Client: The target is the bacterial transcriptional regulator MntR: MTITEPTPRAEAADVVRRRRRAHSTTEGFRQVRLDHAVEMAEDYVELIDDLIARHGEARLVDIAEHMGVSHVTANKTVARLLRDGLVQKRPYRAIFLTGEGKKLAEASRRKHIVVVEFLCALGVPEDQARIDAEGIEHHISDVTLSAMSRFVLASRPESGS

The starting design is a 63-residue minibinder: SDEEIDRLLALFREFERKYRELAEYYERNPDVPLGARYLRRHRSAVEAFRAFIRALERERRRR

Backbone model:
Amino acid sequence: MTITEPTPRAEAADVVRRRRRAHSTTEGFRQVRLDHAVEMAEDYVELIDDLIARHGEARLVDIAEHMGVSHVTANKTVARLLRDGLVQKRPYRAIFLTGEGKKLAEASRRKHIVVVEFLCALGVPEDQARIDAEGIEHHISDVTLSAMSRFVLASRPESGS
Amino acid sequence: SDEEIDRLLALFREFERKYRELAEYYERNPDVPLGARYLRRHRSAVEAFRAFIRALERERRRR
């Protein structure tokens, strides 16, 4: 039973594993913080795009109301979106998407569709798939999303009507 | 196929871990914006992947 008395190589592996775990945990928290920021940015640009499409403009008060946050919180998030080049402010408190903001909103919507279709192909009822996709879509890599799309295509009957 | 089941299991176990770590972040950081909403989202995702893993494990055993 070599496991009970580790060799020098096994001890080094344990040290590397522990350092990777500690580094991974610290890197994991930084990564999760970044993932949170991405999820918020995607939710906000999607909402802003929707408000513009439906009402001709997006205002901070409407954003805060729809997101269910204070005006202060919404303003801080919008300020981040400004700094990141995703939105612009216009006179009369109107908020607009930049070209990059529009691309992000469109990409996020495409991810939602692919994840919903993937879950449906696995047999999840559509209503539940839409709920679950919201918790999944923002953190799927492009490679994984492409694999999901290929799975959906391979699973489809040819006549969709 | 058994190989397709194994690939999905590996993928879903990685997803379960990833979304569990996200949920743990929100549990430890209750003051982040939209934290409660995102915690619920990611907990739901974790439960979905756990259910998929259990179903695939049952299918694997029957084969």

How does it sit on the target?

Consultant: It lays two helices and their connecting loop across a mostly helical surface. Binder F12, F15, F49 and F52 cover a hydrophobic patch that includes target F118, L122, I136 and I140. Binder Y38, R41 and H42 face an acidic patch around target E39 and D43, while binder Y26 meets target H36. All structures and binding outcomes here are computed predictions, with no experiment behind them.

Client: What does E4R do, near the start of the binder's first helix?

Consultant: Its predicted effect is positive. The glutamate only grazes target F151, whereas arginine lies against that ring and hydrogen-bonds to target S155. Its longer side chain probably supplies both packing surface and reach. This candidate becomes the baseline, the design that further replacements build on and are compared with.

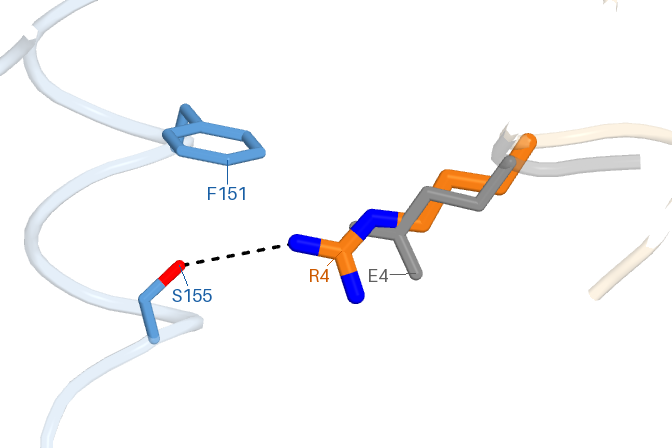
E4R beside target F151 and S155, with the old side chain gray, the new one orange and target residues blue. These views use one predicted model apiece and draw its polar contacts as dashes; the text counts only contacts that most of the models share.

Client: What about P33I in the loop with Y38K in the second helix?

Consultant: The predicted effect is strongly negative, and the binder cannot be placed reliably. In the baseline, the proline rests on target M40 and T73, while the tyrosine lies against target H36, E39, M40 and D43, hydrogen-bonding to D43. Lysine's charge might seem to suit those acids, but it lacks the broad ring. Either replacement could be responsible, and neither stays.

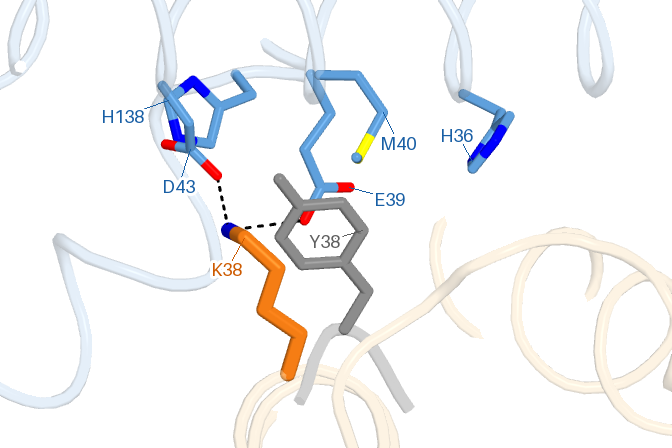
Y38K with target H36, E39, M40, D43 and H138.

Client: How does L8A fare in the first helix?

Consultant: It has a negative predicted effect, so leucine stays. Binder L8 leans on target F151, and alanine makes no lasting contact, presumably being too short. Hydrogen bonds elsewhere rearrange, and binder F52 loses target L122.

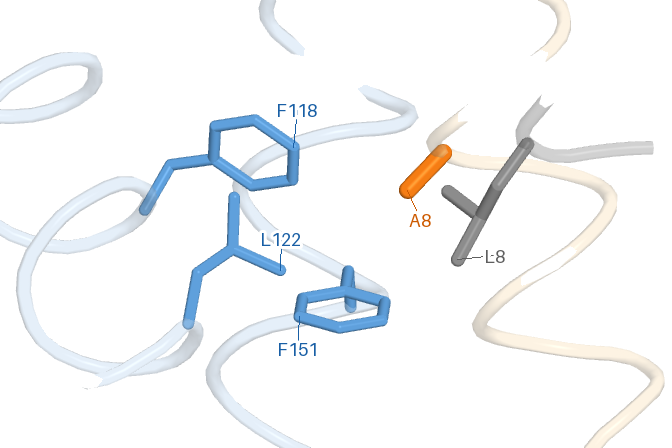
L8A with target F118, L122 and F151.

Client: And R4F together with F49L, one in each helix?

Consultant: For this pair the predicted effect is negative. Phenylalanine at binder position 4 still meets target F151 but cannot hydrogen-bond to target S155. Leucine at 49 keeps the contact with target I136. The missing bond is a plausible cause, though the smaller side chain at 49 may contribute. The baseline stands.

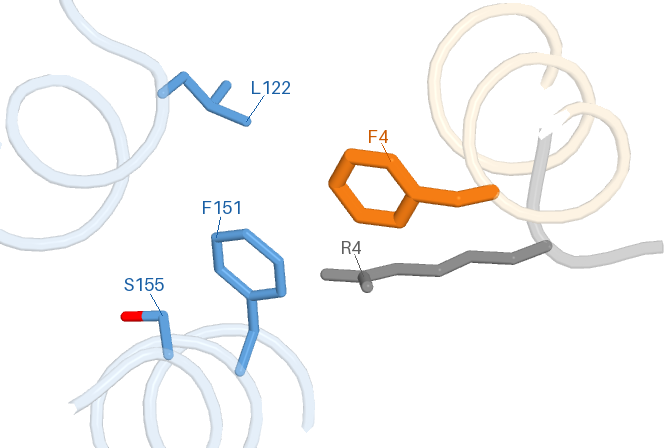
R4F with target L122, F151 and S155.

Client: What happens with H42K and F52L in the second helix?

Consultant: The predicted effect is large and positive. Histidine hydrogen-bonds to target E39 and the G135 backbone. Lysine keeps the backbone bond, forms a salt bridge with E39 and adds a hydrogen bond to target H139. Leucine at 52 touches only target L122, where phenylalanine also reaches L119 and V124.

A flexible cation beside the acidic patch is an appealing explanation, but the two replacements cannot be credited separately. Elsewhere, binder A48 gains target D132, while losses include binder R4's packing against target F151. Both replacements join E4R in the baseline.

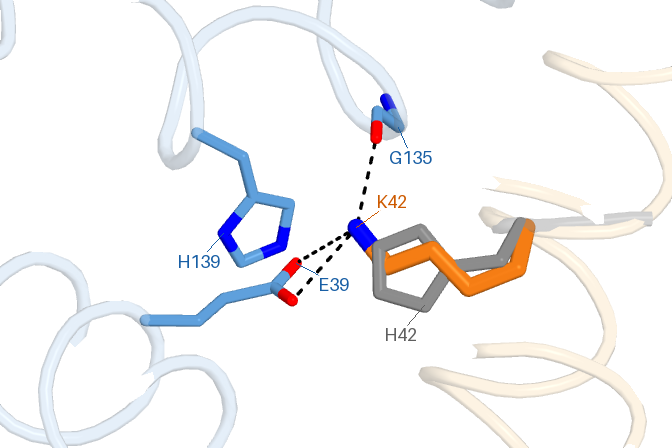
H42K with target E39, G135 and H139.

Client: What does S44A do in that same helix?

Consultant: Its predicted effect is strongly negative. Serine hydrogen-bonds to target D132, and alanine, lacking the hydroxyl, holds no steady contact. The binder shifts, with its F12, Y19 and L22 losing packing against target L122, I136 and H139, respectively. This small polar contact may help fix the whole alignment, and serine stays.

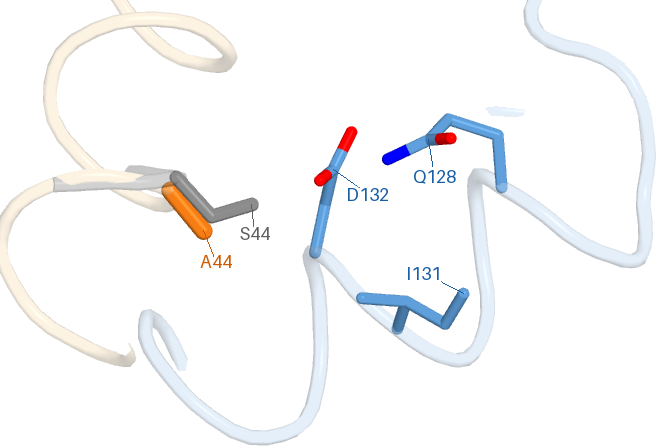
S44A with target Q128, I131 and D132.

Client: How about F12L with Y19H, both in the first helix?

Consultant: Together they have a negative predicted effect and are set aside. Leucine keeps target F118 but loses L122. Histidine keeps target H139 but loses tyrosine's packing against target I136 and the hydrogen bond to its backbone. Both side chains are smaller, so reduced reach at either position could explain it.

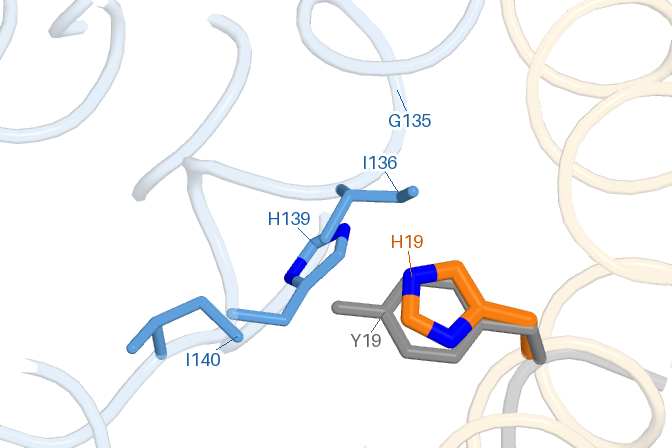
Y19H with target G135, I136, H139 and I140.

Client: What comes of P33D in the loop?

Consultant: A large negative predicted effect. Proline's packing against target M40 and T73 gives way to a salt bridge with target K76. The binder moves, and its Y19 loses hold of target I136. The new charge pair apparently cannot make up for proline's nonpolar surface or its stiffening of the loop, so proline remains.

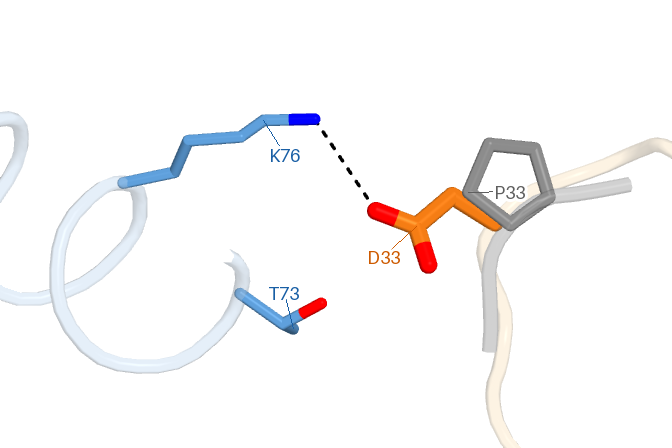
P33D with target T73 and K76, the old binder overlaid on the new pose.

Client: And K18G with L22V, a turn apart in the first helix?

Consultant: This candidate's predicted effect is strongly negative. Glycine gives up lysine's salt bridge with target D35 and its packing against target H139. Valine retains target V32 but loses leucine's contacts with that same D35 and H139. Glycine may also loosen the helix, though the share of each replacement is unknown. Neither is kept.

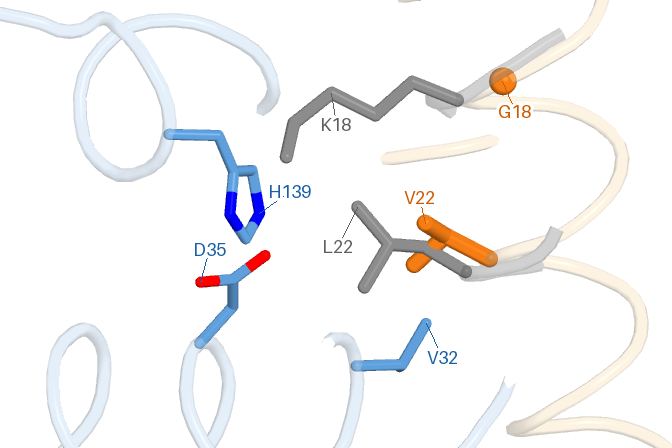
L22V and K18G with target V32, D35 and H139.

Client: What about R37K, early in the second helix?

Consultant: The predicted effect is roughly neutral, and the baseline keeps arginine. Its hydrogen bond to the backbone of target M67 dwindles to a glancing touch with lysine, while contacts appear elsewhere, including binder F15 against target M148. Either that bond matters little or the gains offset it.

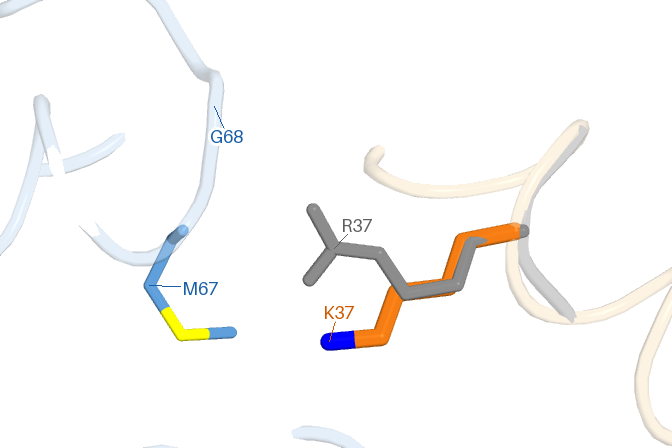
R37K with target M67 and G68.

Client: One turn further along, how does R41Y do?

Consultant: The predicted effect is negative. Tyrosine preserves the packing against target E134 and G135 but forfeits arginine's salt bridges with target E39, D43 and E134. That suggests positive charge matters here beyond simply filling the space. Arginine stays.

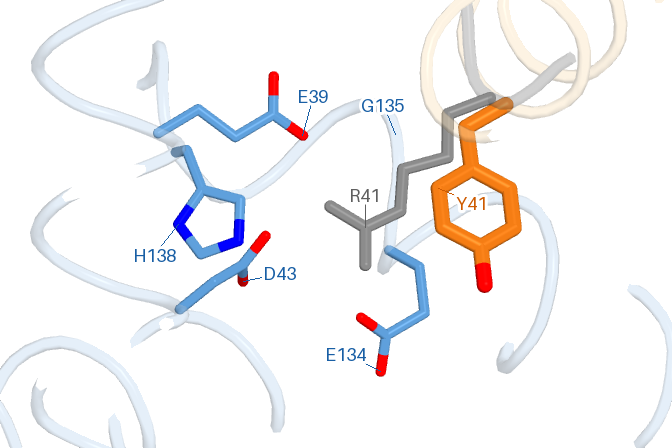
R41Y with target E39, D43, E134, G135 and H138.

Client: What does Y26Q do, late in the first helix?

Consultant: It has a strongly negative predicted effect and is dropped. Tyrosine both rests against target H36 and hydrogen-bonds to it, whereas glutamine merely brushes target V32. The binder repositions, separating its F12 from target L122 and its Y19 from target I136. Glutamine can form hydrogen bonds too, so the ring's shape and reach probably matter.

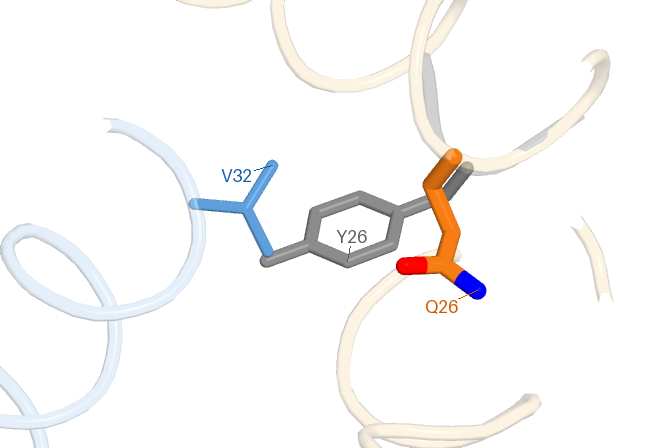
Y26Q with target V32, the old binder overlaid on the new pose.

Client: How do Y19M and S44R fare together?

Consultant: Their predicted effect is negative by a wide margin. Methionine stays against target H139 but loses both the packing and the backbone bond at target I136. Arginine only skims target I131 and D132, without serine's hydrogen bond, so an opposite charge nearby does not guarantee a salt bridge. Either loss could matter, and the baseline is unchanged.

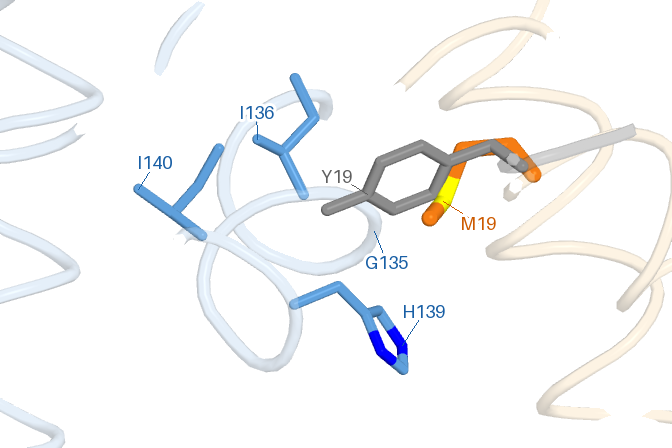
Y19M with target G135, I136, H139 and I140.

Client: And E21D with Y26H in the first helix?

Consultant: The predicted effect is strongly negative, so neither is adopted. Glutamate has only a faint contact with target V32, and aspartate has no steady one. Histidine loses tyrosine's hold on target H36 and just grazes V32. The binder shifts much as with Y26Q, which points toward position 26 and suggests a smaller ring is insufficient, although E21D may contribute.

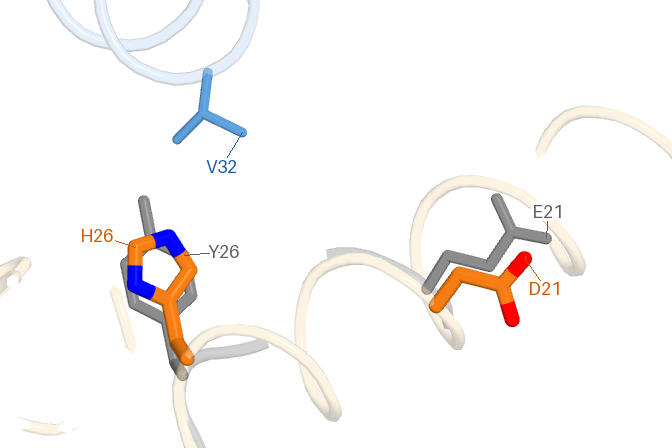
Y26H and E21D with target V32, the old binder overlaid on the new pose.

Client: What happens when F15L accompanies Y19H?

Consultant: That candidate has a negative predicted effect. Leucine holds target I140 but loses phenylalanine's contact with target T144. Histidine here lies against both target I136 and H139, yet lacks the backbone hydrogen bond. That bond disappears with both histidine and methionine at 19, hinting that the tyrosine hydroxyl matters, though neither replacement appears alone. The baseline holds.

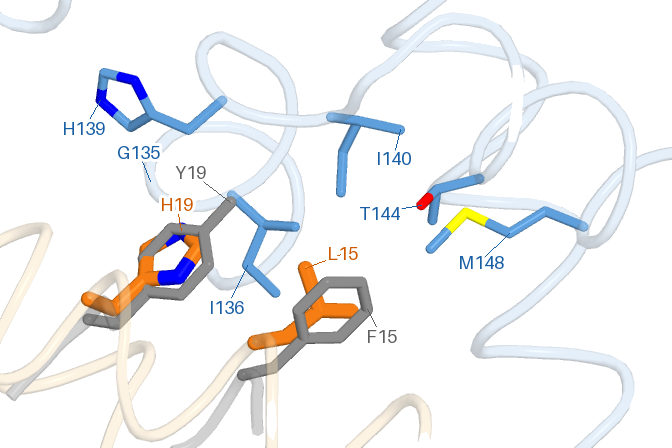
Y19H and F15L with target G135, I136, H139, I140, T144 and M148.

Client: What about Y38E with F49I in the second helix?

Consultant: The predicted effect is large and negative, with no dependable placement of the binder. The pair removes one ring from target I136 and another from the surface around target H36 and M40. Glutamate would also sit near target E39 and D43, so repulsion is a reasonable but unproven explanation. Both are discarded.

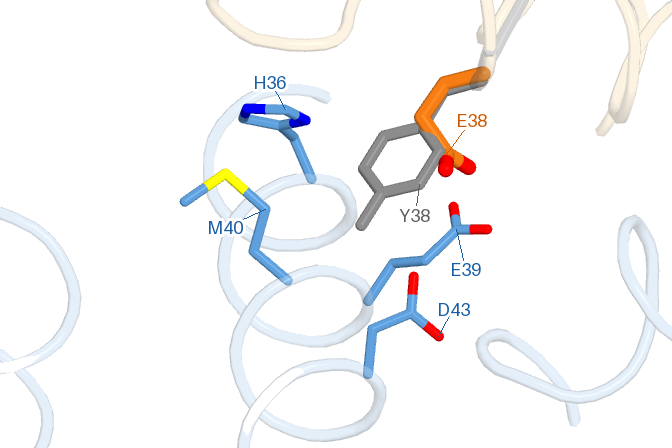
Y38E with target H36, E39, M40 and D43, the candidate overlaid on the earlier design's pose.

Client: And F49I paired with Y25A from the first helix?

Consultant: Here the predicted effect is negative, and neither carries forward. Binder Y25 covers target F29, V32 and R33, while alanine meets only target G28 in a shifted pose. Isoleucine at 49 still touches target I136. Losing the broad tyrosine surface may let the binder slide, but F49I could play a part.

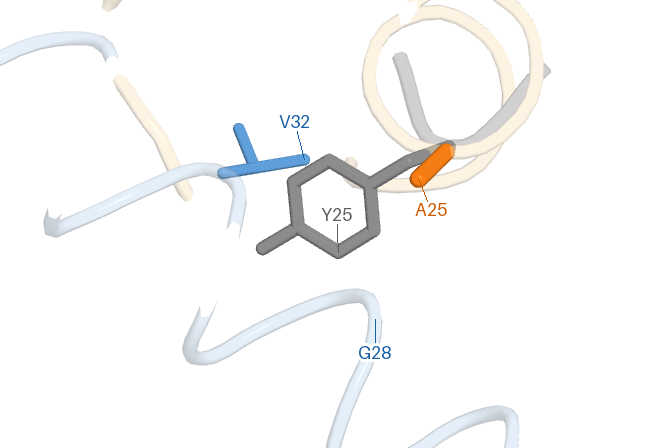
Y25A with target G28 and V32, the old binder overlaid on the new pose.

Client: What does F49Y do on its own?

Consultant: Its predicted effect is negative, so phenylalanine stays. Both rings rest against target I136, and binder K18 even gains a hydrogen bond to the backbone of target H139. The contacts do not explain this result, though a hydroxyl may be costly in nonpolar surroundings.

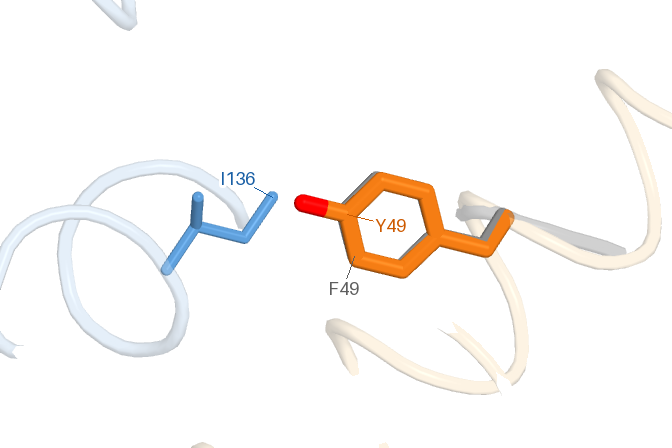
F49Y with target I136.

Client: Which design comes out best overall?

Consultant: The one carrying E4R, H42K and F52L, which has a confidently modelled interface and is predicted to be far better than the start: SDERIDRLLALFREFERKYRELAEYYERNPDVPLGARYLRRKRSAVEAFRALIRALERERRRR

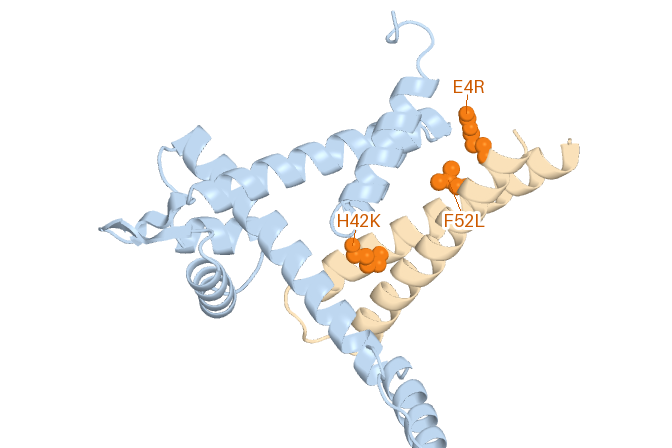
The whole final complex, with the target pale blue, the binder pale orange and the side chains that differ from the start as orange spheres.

Client: So what does this target want from a binder?

Consultant: The predictions favor long, positively charged side chains facing its acids: binder R41 against target E39, D43 and E134 and, judging from paired replacements, binder K42 and K18 against target E39 and D35, respectively. They also favor three binder residues that appear to set the pose: tyrosine at 26 against target H36, proline at 33 against target M40 and T73, and serine at 44 bonded to target D132.

Along the hydrophobic surface, they favor leucine at binder position 8 and phenylalanine at 49, with arginine preferred to glutamate at 4. Paired replacements give less direct support for keeping binder L22 and the rings of F12, F15, Y19, Y25 and Y38. Position 37 accepts lysine, and 52 accepts leucine alongside K42.

The things to avoid are trimming the main packing side chains, removing the hydroxyls that bond to the target, putting an acid beside its acidic patch, and trading the loop proline for a salt bridge.